# Mutating a minibinder against a Klebsiella pneumoniae AraC family transcriptional regulator

Target sequence: MRDALFDLCRRFADAHVDSSGVAVTPVPGITLVRALHPGDLQAAIARPLVAMLLQGRKSVTTGLASFDYGPGEAMVIAADVATTSQITEASQRFPYYALVLELDLAILRELQEAGPSRAG

Starting binder: MKKKLIYVAQVIKLKEKEEPKEVYELIEKRFQKILKEIFESDKPEEVYEKYKKKLRVLSVGFIYILGMNVEDKELKEKAKKIFKEELKKDE

Predicted complex (target, then binder):
Amino acid sequence: MRDALFDLCRRFADAHVDSSGVAVTPVPGITLVRALHPGDLQAAIARPLVAMLLQGRKSVTTGLASFDYGPGEAMVIAADVATTSQITEASQRFPYYALVLELDLAILRELQEAGPSRAG
Amino acid sequence: MKKKLIYVAQVIKLKEKEEPKEVYELIEKRFQKILKEIFESDKPEEVYEKYKKKLRVLSVGFIYILGMNVEDKELKEKAKKIFKEELKKDE
Repeated sequence: MRDALFDLCRRFADAHVDSSGVAVTPVPGITLVRALHPGDLQAAIARPLVAMLLQGRKSVTTGLASFDYGPGEAMVIAADVATTSQITEASQRFPYYALVLELDLAILRELQEAGPSRAG
Repeated sequence: MKKKLIYVAQVIKLKEKEEPKEVYELIEKRFQKILKEIFESDKPEEVYEKYKKKLRVLSVGFIYILGMNVEDKELKEKAKKIFKEELKKDE
């Protein structure tokens, strides 16, 4: 994603975030997240989504793998999965910003269940 | 094959992968432009309604990019077909 996307999302988030650092956008399925400092570990059941990281860093652990990602990268979660996550790089001068996009479940399931490879 | 496990959780580099180039360019141009128009509008819900089908294709575009990160020709072709079909619905 380009720097212009970051500037757009930063301006919107700065104007609209609630006390939890979440900005609901007029686009259903798209939210923005801002954090002014690193967070505690958080456990959740993630729904299918893309989290595009615009500034800062985040760590995510699933039962099978750990991921660390930063600006210009996106975490893609393609099924309901238990995660443990932590915003690991954020400050008041350089806040964490991310755009979260919910994935279309019907299309995602069609892609993931295609072909004869269901049996291992 | 464990295709579902491959897609459960992944980090992708949004600017490092240039194939399929047409999908990356479309996502970048459409996503940023439409979001800008919505976020800067006095009536963002009206602008969203104008573009909602085009925005839905962004989800399909990310799924197509995800499919291209797997060495599986059948999966790549299916992802491409789904993406192109969604684009036709916007026409």

Every structure and binding effect described here is computed rather than measured.

## Step 1: F31N/K36H/F62S/E74R

After F31N/K36H/F62S/E74R, the binder is predicted to lose much of its affinity relative to the template, the best design so far. No reliable pose emerges. In the starting binder, which stays the template, Phe31 lies against target Ile30, Met52 and Leu99, and Phe62 against target Val50, Met52 and Leu101. Making both rings small and polar probably strips this hydrophobic patch of its partners, though the other mutations may contribute.

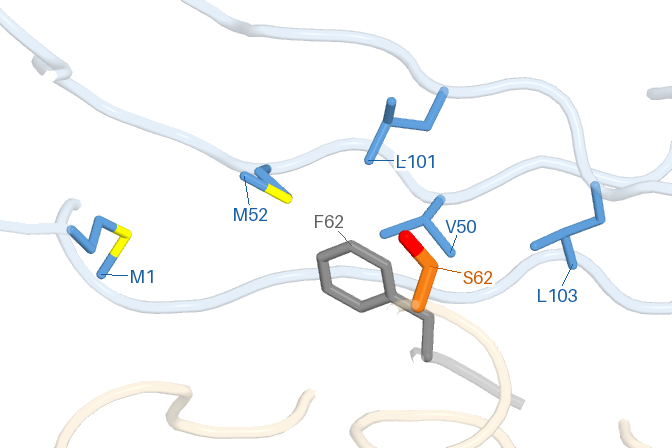
F62S near target Val50, Met52 and Leu101, with the old side chain gray, the new one orange and target residues blue. Here and below, any dashes link polar atoms that lie close in one sampled model; only those that persist from model to model count as bonds in the text.

## Step 2: Y48F

With Y48F, predicted binding holds steady. On the binder's second helix, Phe48 rests on target Val27 and Pro28 just as tyrosine does, suggesting that the hydroxyl adds little. The template keeps Tyr48.

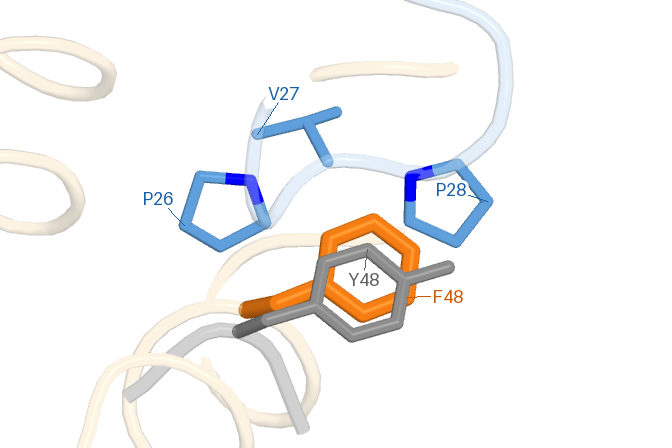
Y48F beside target Pro26, Val27 and Pro28.

## Step 3: K3N/V11I/Q32N/E40Q

Predicted affinity following K3N/V11I/Q32N/E40Q turns out far lower, and the complex cannot be modelled with confidence. In the template, Val11 on the binder's strand fits against target Phe67, Tyr69 and Glu73, while binder Glu40 forms a salt bridge with target Arg11. Isoleucine may crowd the first site and glutamine removes the charge from the second, but neither is tested alone. The set is dropped.

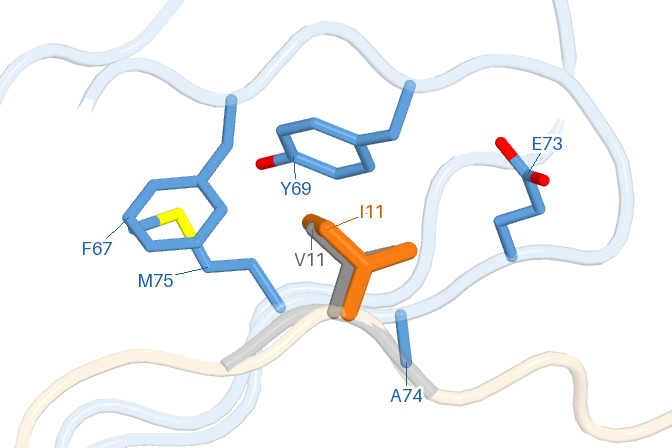
V11I among target Phe67, Tyr69, Glu73 and Met75.

## Step 4: K2N/Q32F/F39S/S59W

After K2N/Q32F/F39S/S59W, the binder shows a large predicted loss in affinity, again without a trustworthy pose. Phe39, on the binder's first helix, normally covers target Leu8, Phe12, Thr25 and Pro26, a surface serine is too small to span. Tryptophan also replaces the compact binder Ser59, which hydrogen-bonds to the backbone of target Asp104. Either could be costly, and the template stands.

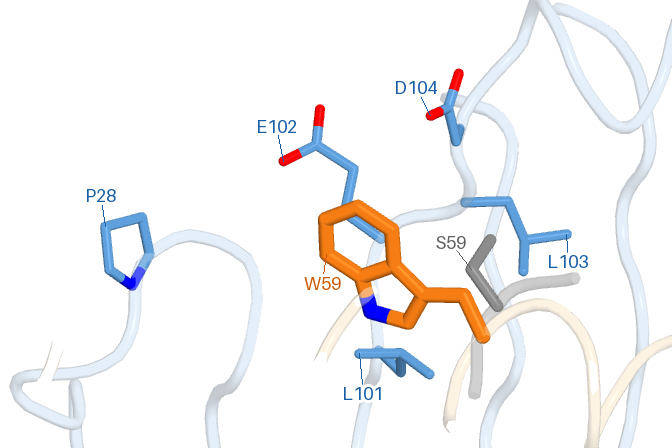
S59W near target Pro28, Leu101, Leu103 and Asp104.

## Step 5: Q10E

With Q10E, predicted binding improves, and this design becomes the template. Residue 10 on the binder's strand hydrogen-bonds to target Val76 both before and after, backbone to backbone, so the new carboxylate has no evident partner.

The differences lie elsewhere. Binder Tyr24 gains contact with target Met52, and binder Glu28 with target Leu5. Binder Phe31 trades target Ile30 and Leu99 for Leu101, while binder Leu14 leaves target Ala74. The first helix may be settling differently, but the contacts do not show why glutamate helps.

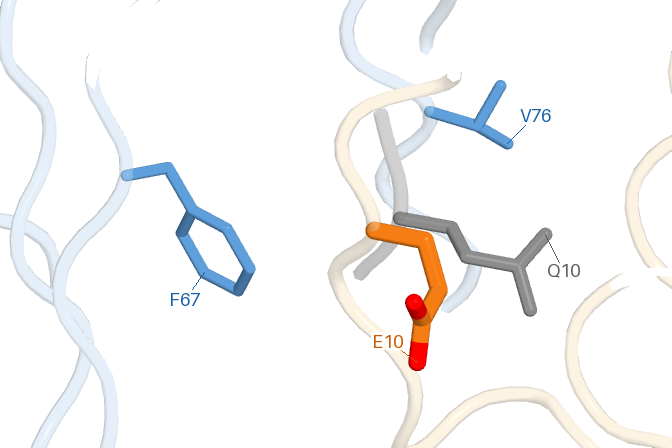
Q10E beside target Phe67 and Val76.

## Step 6: Y24F

Predicted affinity following Y24F turns out lower. Tyr24, on the binder's first helix, touches target Met52 and Ala74, whereas phenylalanine keeps only Met52. The hydroxyl may supply useful reach, although no hydrogen bond is apparent. Tyrosine is retained.

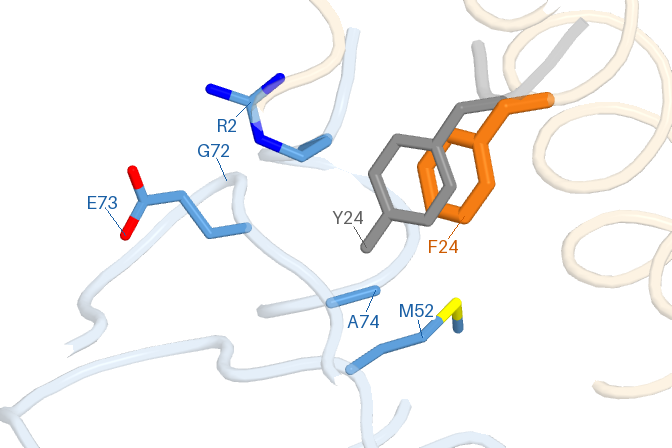
Y24F near target Met52, Gly72, Glu73 and Ala74.

## Step 7: K53D

After K53D, the binder is predicted to lose affinity relative to the template. Neither lysine nor aspartate at this position in its second helix makes lasting contact with the target, so the contacts leave the loss unexplained. Aspartate's poor helix-forming tendency or the charge reversal might matter. Lys53 stays.

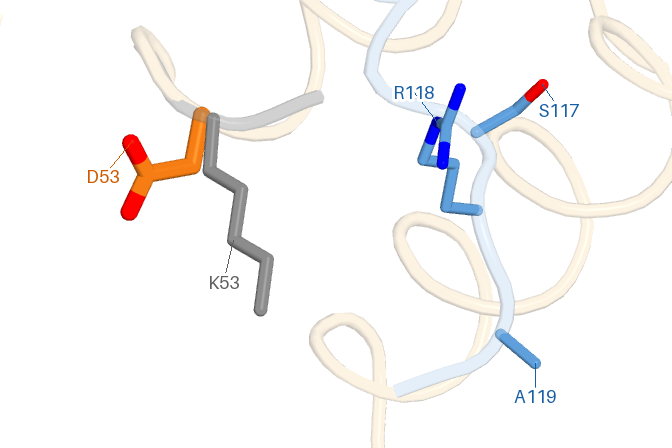
K53D with target Ser117, Arg118 and Ala119.

## Step 8: Y7F/Y48V/K53Y/I82K

With Y7F/Y48V/K53Y/I82K, modelled binding weakens sharply. Binder Val48 meets target Pro26 and Val27 but loses Pro28, which both aromatic residues reach. On the binder's third helix, Lys82 exchanges isoleucine's hydrophobic contact with target Leu111 for a salt bridge to target Glu110. An exposed ion pair may be poor compensation for lost packing, though the causes cannot be separated. Binder positions 7 and 53 make little or no contact, and none of the set is kept.

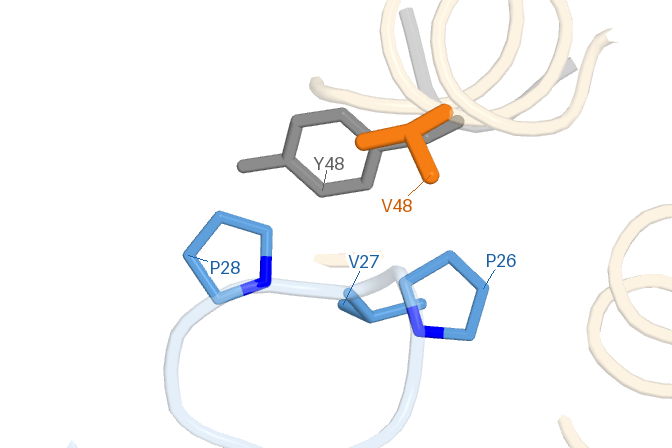
Y48V beside target Pro26, Val27 and Pro28.

## Step 9: K13L/K29Q/V60I/F62Y

Predicted affinity following K13L/K29Q/V60I/F62Y turns out much lower. Binder Ile60 still touches target Ile107, but Tyr62 loses target Met52 and Leu13 gives up lysine's contact with target Glu73. The binder shifts, breaking the backbone hydrogen bonds from its Glu10 and Ile12 to target Val76 and Ala74. A hydroxyl in the hydrophobic site around binder position 62 is one plausible trigger. The template is unchanged.

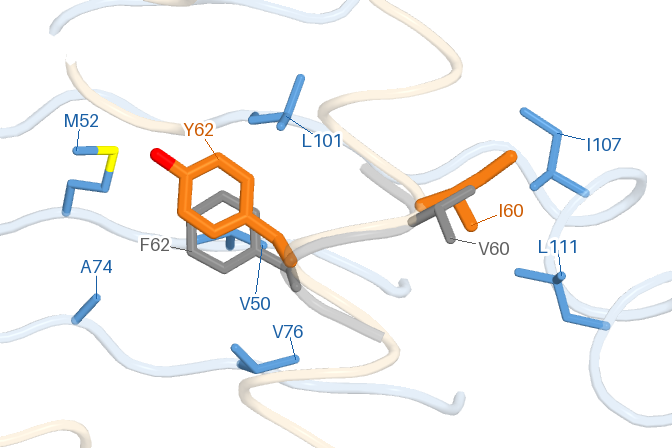
F62Y and V60I with target Val50, Met52, Leu101 and Ile107.

## Step 10: I6L/I38L/F39L/F62L

After I6L/I38L/F39L/F62L, the binder is expected to bind far more weakly than the template. Binder Leu39 no longer reaches target Thr25 and Pro26. Its neighbor Leu38 covers them but loses target Val27, and binder Leu62 loses target Met52. A new contact between binder Leu6 and target Gln112 does not rescue the set, which is discarded. Every replacement is hydrophobic, so side-chain size and shape seem to matter too.

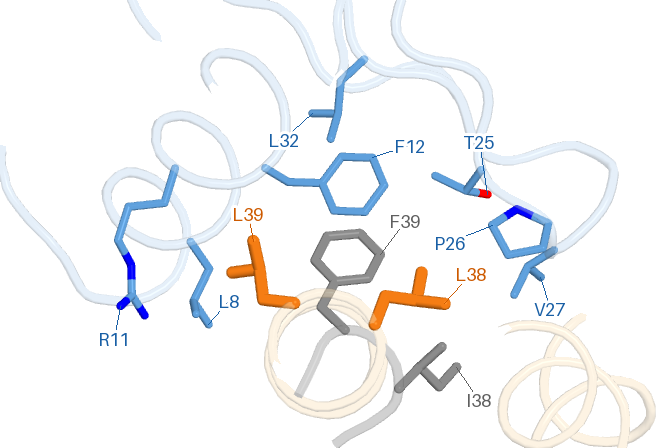
F39L and I38L against target Leu8, Phe12, Thr25, Pro26 and Val27.

## Step 11: L66A

With L66A, predicted binding weakens. Leu66, on the binder's second helix, only grazes target Val76 and Ala78, and alanine actually sits against Val76. However, the backbone hydrogen bond between binder Glu10 and target Val76 disappears. Leucine may help hold the binder's strand in place, and it is retained.

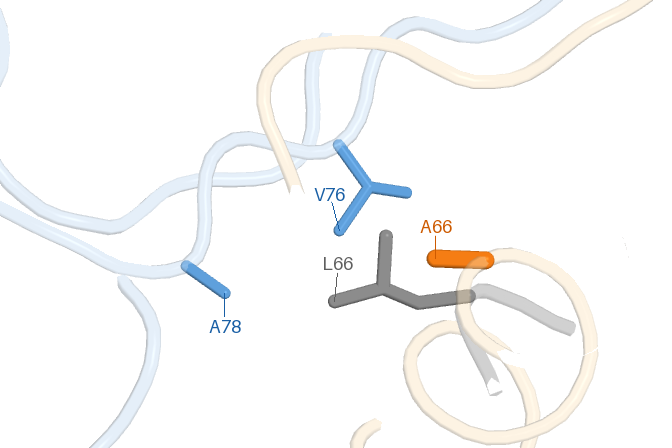
L66A near target Val76 and Ala78.

## Step 12: L5Y/E10D/F62H/E86I

Modelled affinity following L5Y/E10D/F62H/E86I turns out far lower. Binder Asp10 preserves the backbone bond to target Val76, and binder positions 5 and 86 stay clear of the target. The conspicuous change is binder His62, which abandons target Val50 and Leu101 and merely brushes Met52. The contacts that binder Tyr24, Glu28 and Phe31 gained in step 5 also vanish. A polar ring probably suits this patch poorly, though E10D may share the blame. The template stands.

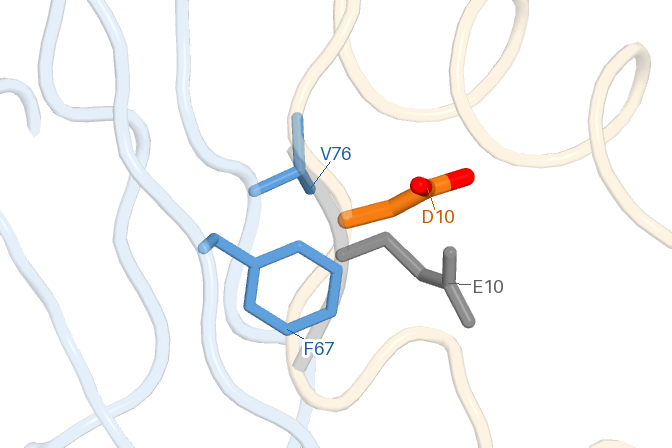
E10D beside target Phe67 and Val76.

## Step 13: K3N/L5P/Y7F/N69K

After K3N/L5P/Y7F/N69K, the binder shows a predicted gain in affinity and becomes the new template. Binder positions 3 and 5 in the N-terminal loop, and 69 in the second helix, have no persistent target contact before or after. Binder Phe7 only skims target Ala78.

Elsewhere, binder Phe31 regains target Ile30 and Leu99 while keeping Leu101, and binder Lys78 forms a hydrogen bond to the backbone of target Glu113. The benefit appears indirect, perhaps from proline stiffening the loop, but no single mutation can be credited. K3N and Y7F also appear in steps 3 and 8, a reminder that a combination's loss does not condemn each member.

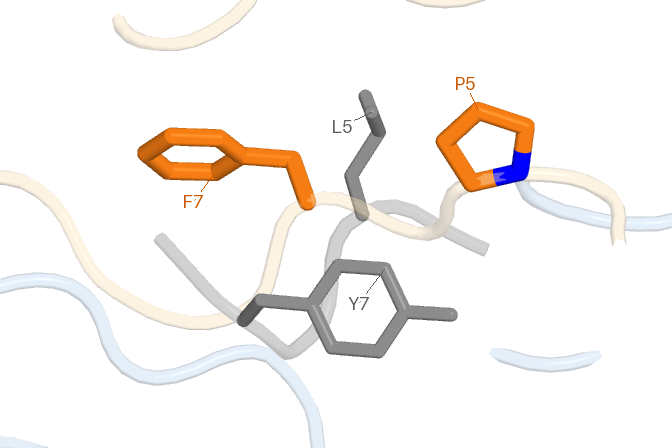
Y7F and L5P, with the old binder laid onto the new pose and no target residue close enough to draw.

## Step 14: Y24M/F62Y/K78H/I82V

With Y24M/F62Y/K78H/I82V, predicted binding falls steeply. Binder Met24 leaves target Met52 for Glu73, and binder Tyr62 exchanges target Leu101 for Val76. Binder His78 touches target Gln112 but loses lysine's contact with Leu111 and its bond to Glu113, although binder Val82 now meets Leu111. Contacts along the binder's strand also thin out. The damage looks widely spread, and the set is dropped.

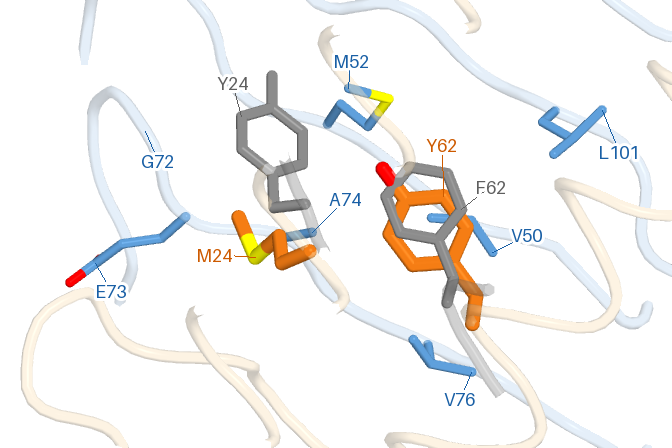
F62Y and Y24M with target Val50, Met52, Glu73, Val76 and Leu101.

## Step 15: A9S/I38M/F62Y/I63V

Predicted affinity following A9S/I38M/F62Y/I63V turns out much lower. Binder Met38 and Val63 keep their predecessors' partners, but Ser9 loses alanine's contact with target Phe67, and Tyr62 loses target Met52. The binder moves and its strand slips out of register: Glu10 bonds to target Ala78 instead of Val76, displacing binder Val8. Every design carrying Tyr62 has disturbed strand contacts, which casts suspicion on it without isolating it. The template is kept.

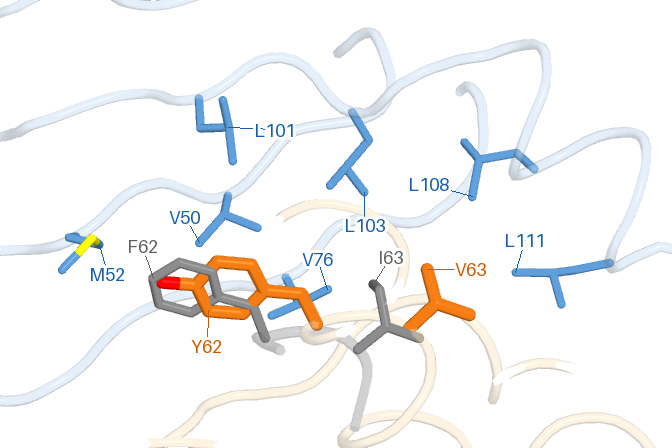
F62Y and I63V with target Val50, Met52, Leu101 and Leu111.

## Step 16: Y24T/F31N/F39E/K78M

After Y24T/F31N/F39E/K78M, the binder is predicted to lose a great deal of affinity, and no dependable pose is found. Its first helix loses the rings that cover target Met52, Leu99 and Phe12, and gains a charge at position 39 facing a largely nonpolar surface. Binder Met78 also lacks the amine that can bond to target Glu113. These likely costs cannot be ranked, and the set is discarded.

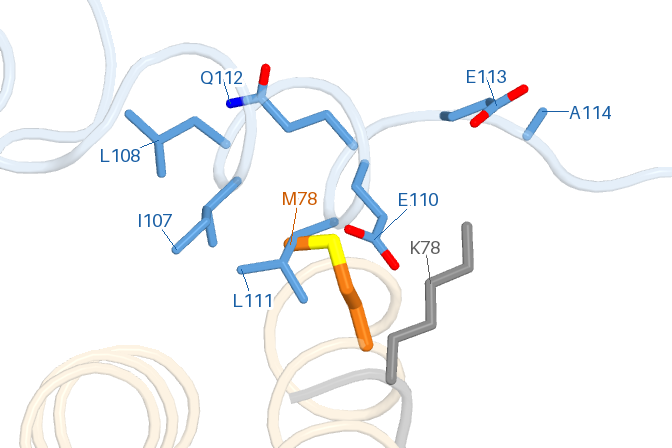
K78M near target Glu110, Leu111 and Glu113, with the variant laid onto the earlier design's pose.

## Step 17: K36R

With K36R, modelled binding is essentially unchanged. Arginine on the binder's first helix lies along target Leu8 as lysine does. It brings its positive charge near target Arg11, while binder Glu28 gains a hydrogen bond to the backbone of target Leu5. These effects may be small or may cancel, and the template keeps Lys36.

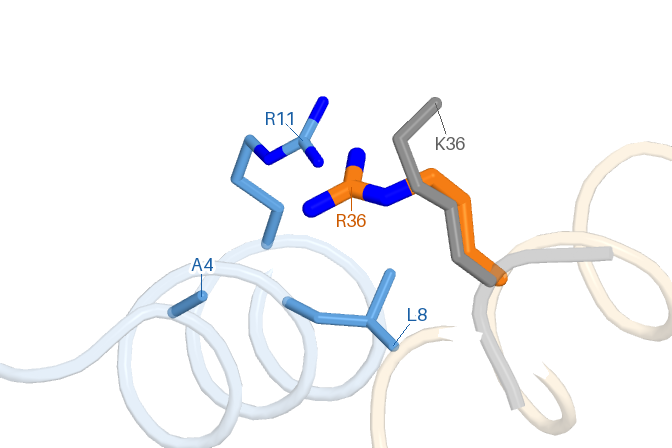
K36R near target Ala4, Leu8 and Arg11.

## The resulting design

The best design is the template from step 13, carrying K3N/L5P/Y7F/Q10E/N69K. It has a confidently modelled interface and is predicted to bind far better than the starting binder.

Final binder: MKNKPIFVAEVIKLKEKEEPKEVYELIEKRFQKILKEIFESDKPEEVYEKYKKKLRVLSVGFIYILGMKVEDKELKEKAKKIFKEELKKDE

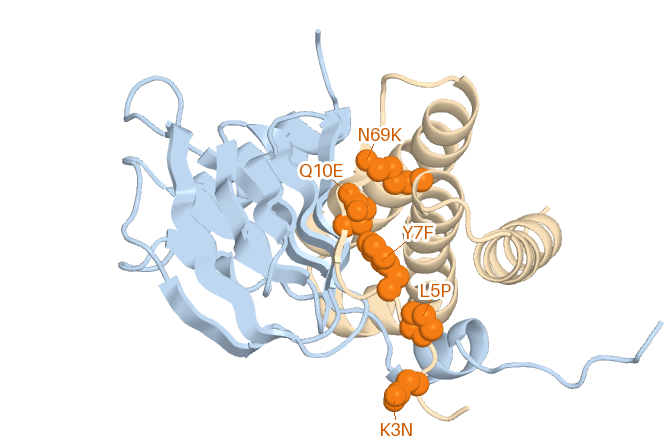
The final complex, with the target pale blue, the binder pale orange and the side chains that differ from the start as orange spheres.

## What this target wants from a binder

The predictions favor a binder strand held in register, with the backbones of residues 8, 10, 12 and 14 bonded to target Ala78, Val76, Ala74 and Gly72. Compact nonpolar Ala9 and Val11 cover target Phe67. Glutamate is preferred to glutamine at binder position 10, and leucine to alanine at position 66.

They also favor aromatic rings on the target's hydrophobic surfaces. Binder Phe31 and Phe62 share the patch around target Ile30, Val50, Met52, Leu99 and Leu101, with Tyr24 alongside, where tyrosine outperforms phenylalanine. Binder Phe39 covers target Leu8, Phe12, Thr25 and Pro26. Every design replacing Phe31, Phe39 or Phe62 fares far worse, though always with other mutations present.

At the edges, either tyrosine or phenylalanine suits binder position 48 against target Val27 and Pro28, and either lysine or arginine suits position 36. Binder Val60, Ile63, Leu75 and the long chain of Lys78 supply nonpolar contact with target Ile107 and Leu111.

The predictions argue against smaller or more polar replacements for the central phenylalanines, against aspartate at binder position 53, and against anything that loosens the strand pairing. The improvements come from side chains with little direct target contact, so they favor preserving the hydrophobic anchors while varying the residues around them.